User: What chemical problem does this site on an Enterobacterales glucosyltransferase pose for a nanobody?

Model: It mixes oily and charged surfaces. Loops carry aromatic rings and a proline near glutamates, while a helical stretch presents methionine and arginines. A binder has to cover the greasy groups without stranding charges away from water. All structures and effects here are computed predictions, with nothing measured in a lab.

User: Here are the sequences, each numbered sequentially rather than by an antibody scheme.

Target: MRVAFCLYKYFPFGGLQRDFMRIAQTVAARGHQVRVYTQSWEGECPDNFELIRVPVKSRTNHGRNAEYYAWVQHHLRDHPVDSGGWIQ

Starting nanobody: QVQLVESVGGLVQPGDSLRLSCAASGPNFDNYLFAWFRQVPGKEREFVSHIGTSGSTNYADSVEGRFTISRDSAKRTVYLQMNTLAPEDTAAYYCAALDSRLPLTPDPERQYSWGQGTLVTVSS

The predicted pose of the binder on its target:
């Protein structure tokens, strides 16, 4: 199966980020394909993740998150997955 | 293997400022990601702030706007400037580090290097 994860930012110390990594790597270990939509990524990204860096321009957190959501919805319409979830 | 030593914390009044430092010994300081965590007795250790290799930062909502993380490559030191301290900030503060080149496991927390911790007390 192809599984998409939506996470605004990844860095290896945040609580949501640690939960995401545990879940995503478990999904990958079960033989599923992992796609991650994020604005930024700190640290090594696992080689078997499809990392999609979402372009955002707003100077506010709210504005960047709104741009992120809209961009991801558009991309998923053209590149559908079997399952997905918002971590943020 | 990086070794981390936090500065002495302190007892302060509400509204005061305090700066913590974390000395990182070992090679390749510039390759490490750093963070501060804190723990109140009886509660889980919680994320406070992070600084990346390029200087990018993230903060917990409870400290954003009051706390500032920074790093100094020449001194091989990470700082946490804590302004407008409140009794809720009373905790043991821990410095953490992770080599940015290290492949991540499902439990990255097990891959961190940790300092010994330092107590910050804000009187009520």
């Amino acid at each position: 199966m192809r599984v998409a994860f939506c996470l605004y930012k990844y860095f290896p110390f945040g609580g949501l980020q640690r939960d995401f990594m545990r879940i995503a790597q478990t999904v990958a270990a079960r033989g599923h394909q992992v796609r991650v939509y994020t604005q930024s990524w700190e640290g090594e990204c696992p080689d078997n993740f499809e990392l999609i860096r979402v372009p955002v321009k707003s100077r506010t957190n709210h504005g960047r998150n709104a741009e992120y959501y809209a961009w991801v919805q558009h991309h998923l319409r053209d590149h559908p997955v079997d399952s997905g979830g918002w971590i943020q | 293997q990086v070794q981390l030593v936090e500065s002495v914390g302190g007892l302060v009044q509400p509204g005061d400022s305090l700066r913590l430092s974390c000395a990182a010994s070992g090679p390749n300081f510039d390759n490490y990601l750093f963070a501060w965590f804190r723990q109140v007795p009886g509660k889980e250790r919680e994320f406070v702030s992070h600084i990346g290799t390029s200087g990018s930062t993230n903060y917990a909502d409870s400290v954003e706007g009051r706390f500032t993380i920074s790093r100094d490559s020449a001194k091989r030191t990470v700082y946490l400037q804590m302004n407008t301290l409140a009794p809720e900030d009373t905790a043991a503060y821990y410095c953490a580090a992770l080599d940015s080149r290290l492949p991540l496991t499902p439990d990255p927390e097990r891959q961190y290097s940790w300092g010994q911790g330092t107590l910050v007390t804000v009187s009520s």

What does the swap R101->Y in the nanobody's CDR3 do?

Model: Predicted binding is reduced. Both residues only graze the target's E44, so direct contacts explain little. Arginine may offer a longer-range attraction to that glutamate.

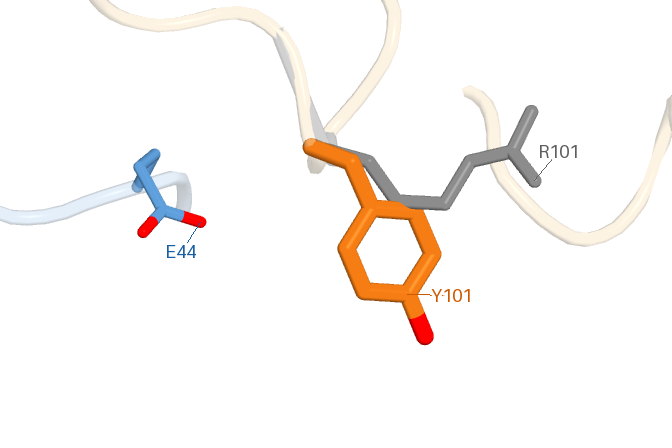
R101->Y near target E44, with the old side chain gray, the new one orange and target residues blue. Only one of the repeated predictions is pictured each time, with dashes for its possible hydrogen bonds; the description keeps to bonds found in a majority of the models.

User: And Y112->M, also in CDR3?

Model: This design comes out far behind in the prediction. Tyrosine lies against the target's P12 and F13 and hydrogen-bonds to the P12 backbone. Methionine has neither ring nor hydroxyl, which probably explains why the complex can no longer be modelled with confidence.

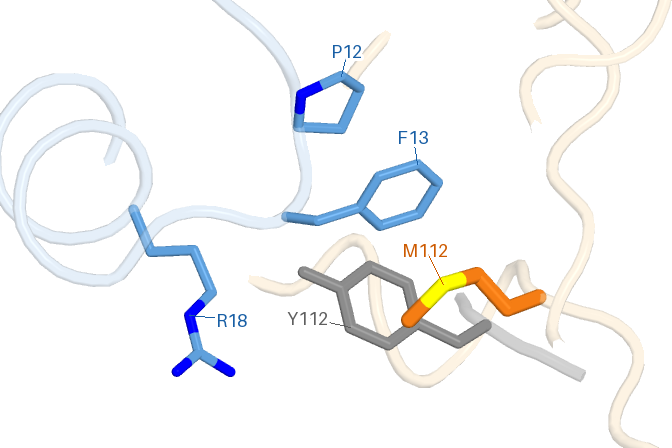
Y112->M with target P12, F13 and R18.

User: What about A96->D, at the base of CDR3?

Model: It is predicted to diminish binding sharply, leaving no reliable pose. Alanine just brushes the target's F13, and a charge beside that oily ring is probably costly to bury.

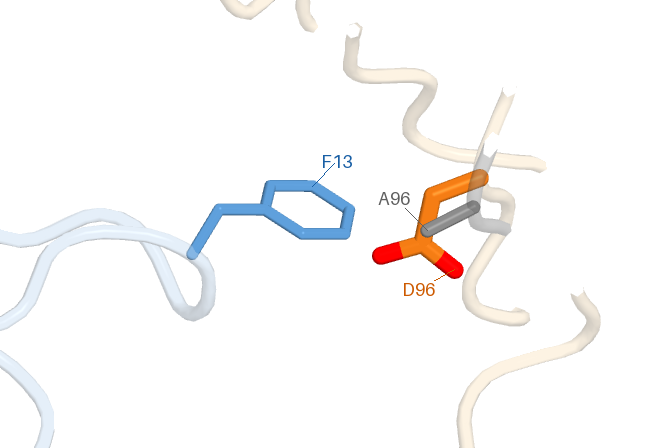
A96->D beside target F13.

User: How does R101->L fare?

Model: It falls behind the running best in the prediction. Leucine, like arginine, hardly reaches the target's E44. Both replacements here remove a positive charge, which fits an electrostatic role without proving one.

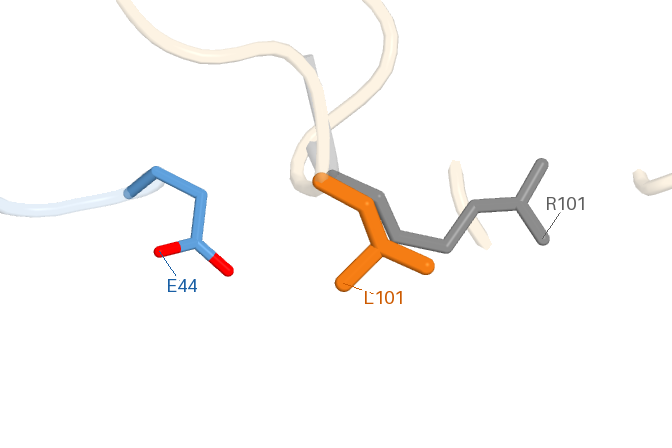
R101->L near target E44.

User: And next door, L102->R?

Model: Predicted binding is essentially unchanged, so the start remains the running best. Either side chain merely skims the target's E44, and the added charge forms no salt bridge.

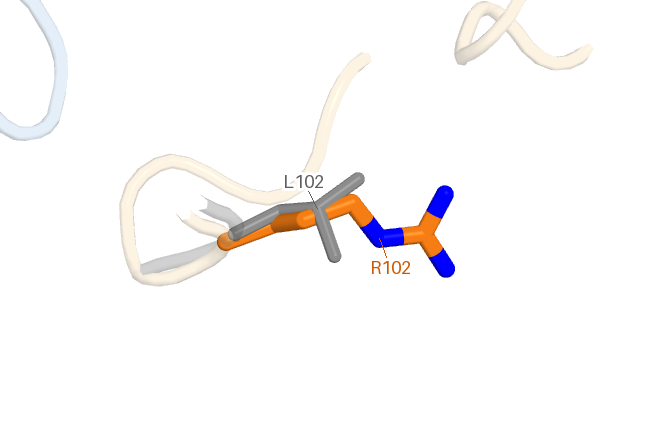
L102->R, with no target residue near enough to draw.

User: What if L33->I in CDR1 comes with R110->K in CDR3?

Model: Predicted binding is greatly reduced, and the pose becomes uncertain. L33 rests on the target's P12 and F13, while R110 makes no lasting contact. Isoleucine branches nearer the backbone and may spoil the fit, but neither swap is tested alone.

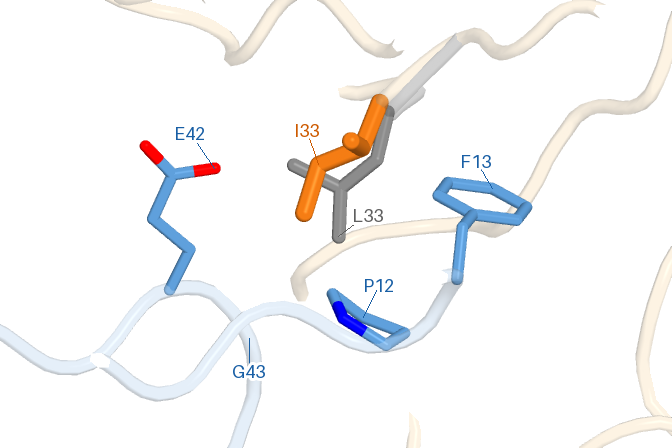
L33->I with target P12, F13, E42 and G43.

User: What does L104->W do in CDR3?

Model: The design comes out well behind in the prediction. Leucine nestles against the target's Y10, P12 and M21, and its backbone hydrogen-bonds to Q25. Tryptophan yields no dependable pose, perhaps because its double ring is too bulky there.

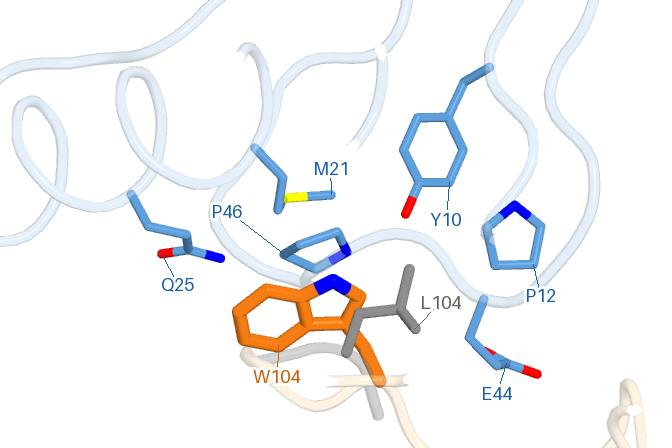
L104->W with target Y10, P12, M21, Q25, E44 and P46.

User: And S100->D in the same loop?

Model: That swap is predicted to diminish binding greatly, with no trustworthy pose. S100 shares a backbone-to-backbone hydrogen bond with the target's E44. Aspartate would bring a negative charge close to that glutamate, so repulsion is plausible.

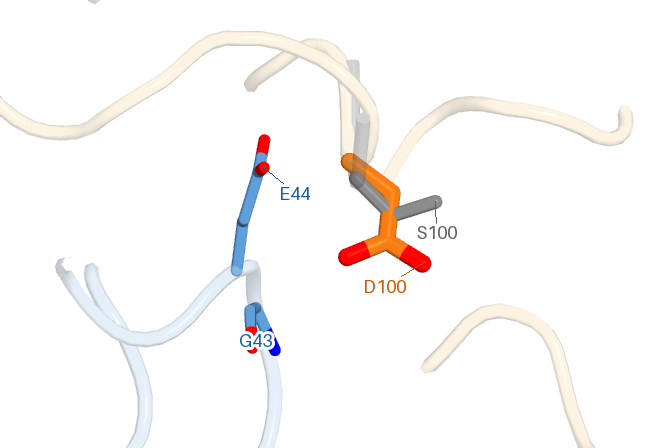
S100->D beside target G43 and E44.

User: What about F34->L in CDR1?

Model: Predicted binding holds about level, and the swap is not kept. Both residues have only glancing contact with the target's F13. Elsewhere, the nanobody's E109 loses its salt bridge to target R18, at no evident cost.

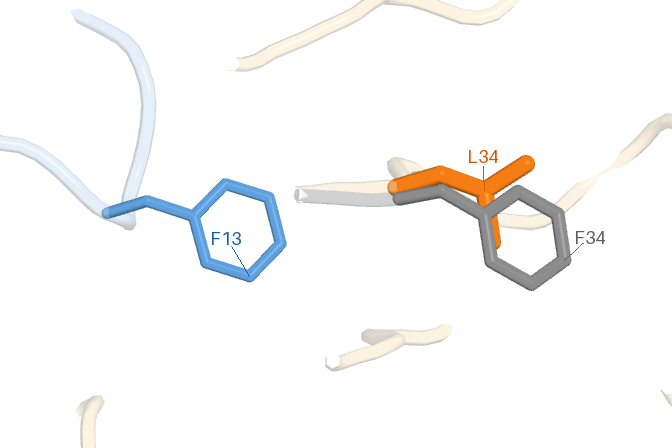
F34->L near target F13.

User: How does S100->Y do?

Model: It lands far behind in the prediction. Serine's backbone bond to the target's E44 gives way to an uncertain pose. Tyrosine is uncharged, so the trouble may be fitting a rigid ring against that loop.

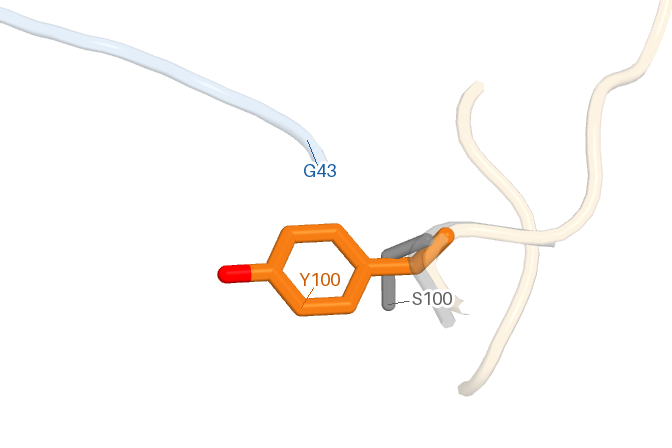
S100->Y beside target G43.

User: Suppose F34->L is paired with H50->S in CDR2?

Model: Predicted binding is improved, and this becomes the running best. Histidine touches the target's F11 and F13, serine only F13, while position 34 stays marginal. The nanobody's N58 gains a hydrogen bond to target K9, and its E109 switches salt bridges from R18 to R22. Since F34->L alone is neutral, the smaller serine may let the surfaces settle together, though the swaps could cooperate.

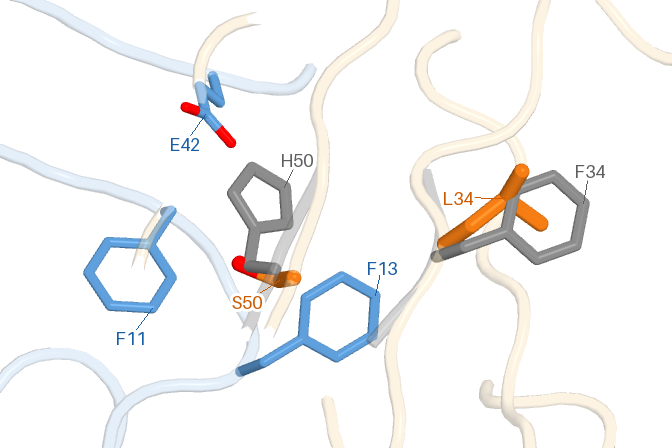
H50->S and F34->L with target F11, F13 and E42.

User: On that design, what does L102->F do?

Model: Predicted binding is reduced. Phenylalanine, like leucine, scarcely meets the target's E44, and the nanobody's E109 shifts from R22 back to R18. These contacts do not clearly explain the loss.

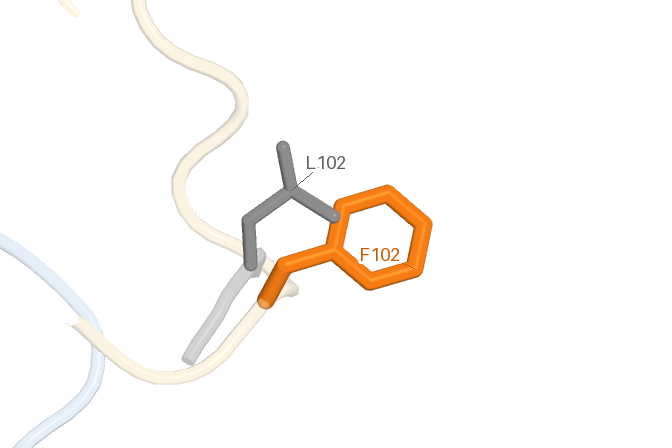
L102->F, with no target residue within drawing range.

User: And N58->L in CDR2?

Model: It is predicted to diminish binding severely, and no convincing pose remains. Asparagine leans on the target's F11 and hydrogen-bonds to K9. Leucine is similar in size but cannot make side-chain hydrogen bonds, suggesting that the amide matters.

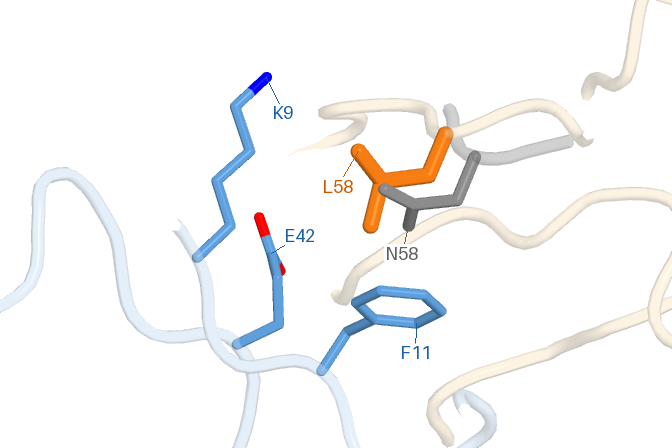
N58->L with target K9, F11 and E42.

User: What happens with P108->W in CDR3?

Model: The design comes out about even in the prediction and is not carried forward. Proline touches the target's M21, while tryptophan spreads over R18, M21, R22 and Q25. The nanobody's T105 gains a backbone bond to Q25 and Y112 gains packing on P12, but L104 lets go of Y10 and Q25, and P106 of Q25. Gains and losses seem to cancel.

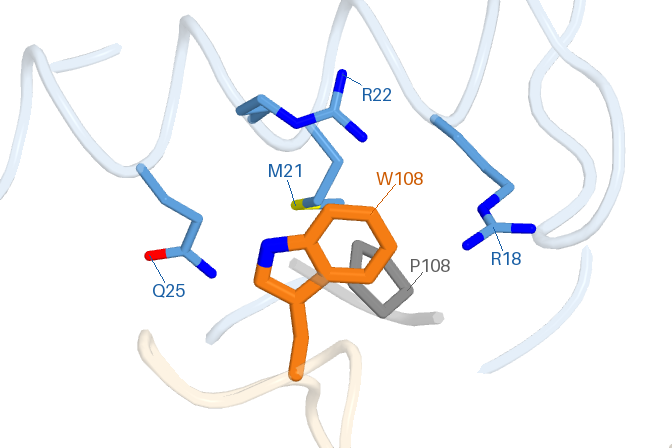
P108->W with target R18, M21, R22 and Q25, the old binder laid onto the new pose.

User: What about L104->P?

Model: This swap is predicted to boost binding and joins the running best. Proline keeps the target's M21 and the backbone bond to Q25, trading Y10 for E44, C45 and P46. The nanobody's P108 now reaches R18, although its D107 and E109 lose their salt bridges to R22. The compact ring may fit better and stiffen the loop.

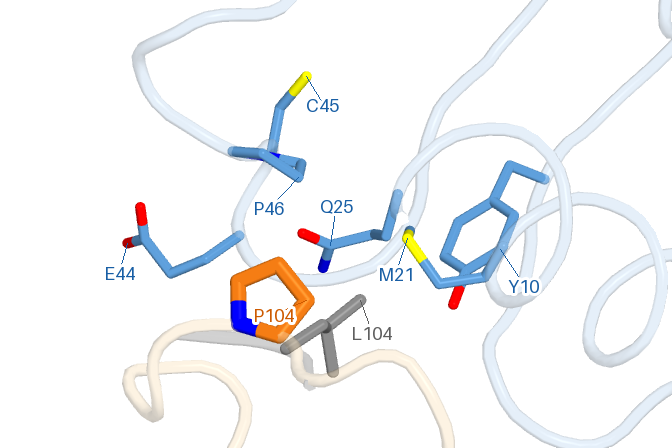
L104->P with target Y10, M21, Q25, E44, C45 and P46.

User: And L98->F in CDR3?

Model: It comes out ahead in the prediction, making a new running best. Both residues sit against the target's P12 and F13, but an aromatic face probably suits those rings better. The nanobody's Y112 gains packing on P12, while P104 loses E44 and C45, and P108 loses R18.

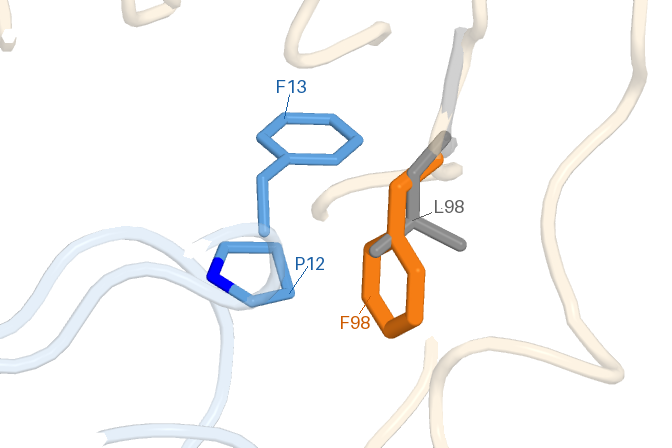
L98->F against target P12 and F13.

User: What about A35->E in CDR1 together with P106->W in CDR3?

Model: Predicted binding is drastically reduced, without a credible pose. A35 sits against the target's F13, while P106 touches Q25 and shares a backbone hydrogen bond with R22. A buried charge or an oversized ring could be responsible, and the pair cannot tell us which.

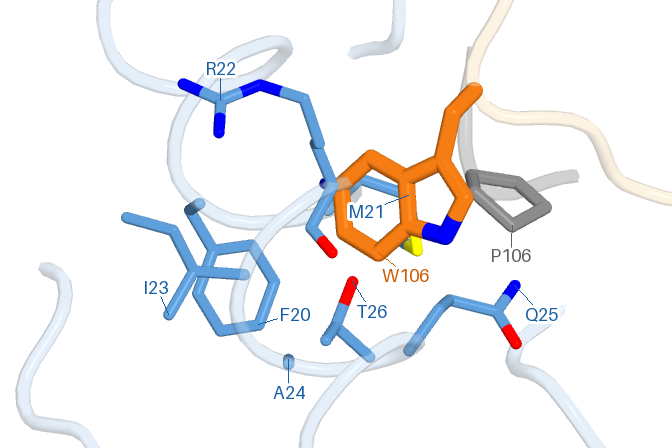
P106->W laid onto the earlier design's pose, with target residues F20 through T26.

User: And A35->G with S100->L?

Model: The pair trails the running best in the prediction. Glycine nearly loses the target's F13, which the nanobody's A96 now touches. Leucine keeps the backbone bond to E44 and adds contact with P12, E42 and G43, so position 100 can hold something larger than serine. However, the nanobody's L33, S56 and N58 all lose hold of target E42. Either swap could cause the drop.

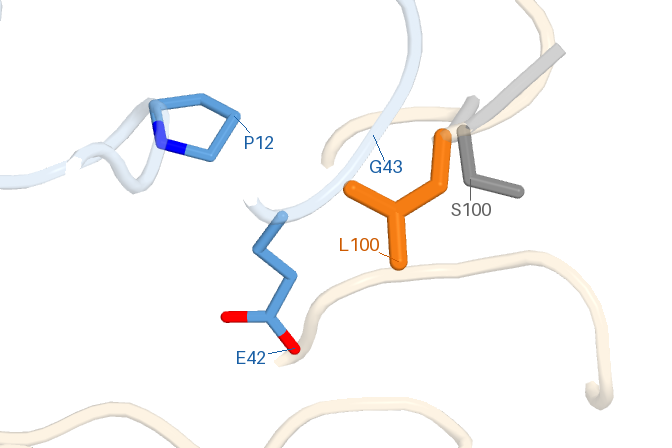
S100->L with target P12, E42 and G43.

User: Which design is best overall?

Model: The one carrying F34->L, H50->S, L98->F and L104->P. It is far ahead of the start in predicted binding, and its interface is modelled with confidence.

Final nanobody: QVQLVESVGGLVQPGDSLRLSCAASGPNFDNYLLAWFRQVPGKEREFVSSIGTSGSTNYADSVEGRFTISRDSAKRTVYLQMNTLAPEDTAAYYCAAFDSRLPPTPDPERQYSWGQGTLVTVSS

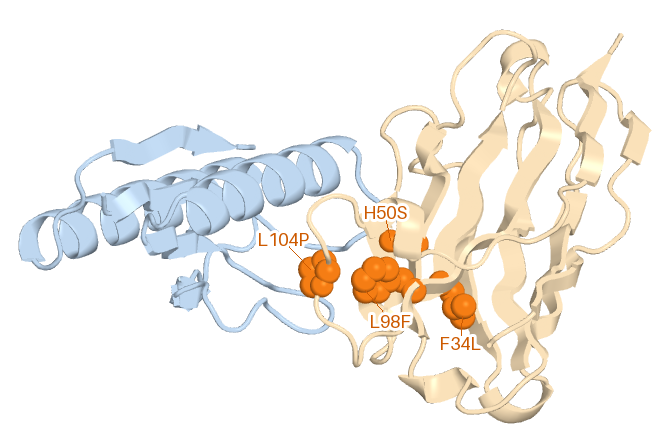
The final complex, target pale blue and nanobody pale orange, with changed side chains as orange spheres.

User: So what does this target want from a binder?

Model: The predictions favor an oily, partly aromatic cradle for the target's F11, P12 and F13, built from the nanobody's L33, A35, F37, F47, F98 and Y112. Position 98 prefers phenylalanine to leucine, and 112 favors tyrosine, whose hydroxyl can reach the P12 backbone. A small serine at 50 does well alongside L34.

Around that core they favor polar partners: the nanobody's N58 for target K9 and E42, S56 for E42, and S100 for the E44 backbone, with arginine kept at 101. Against the helix, the nanobody's prolines at 104, 106 and 108 cover M21 and Q25. Salt bridges to R18 and R22 come and go without tracking the outcome.

The predictions disfavor an acid at nanobody position 96 or 100, a large ring at 100 or 104, phenylalanine at 102 and leucine at 58. Touching more of the target is not enough if existing hydrogen bonds and packing are given up in exchange.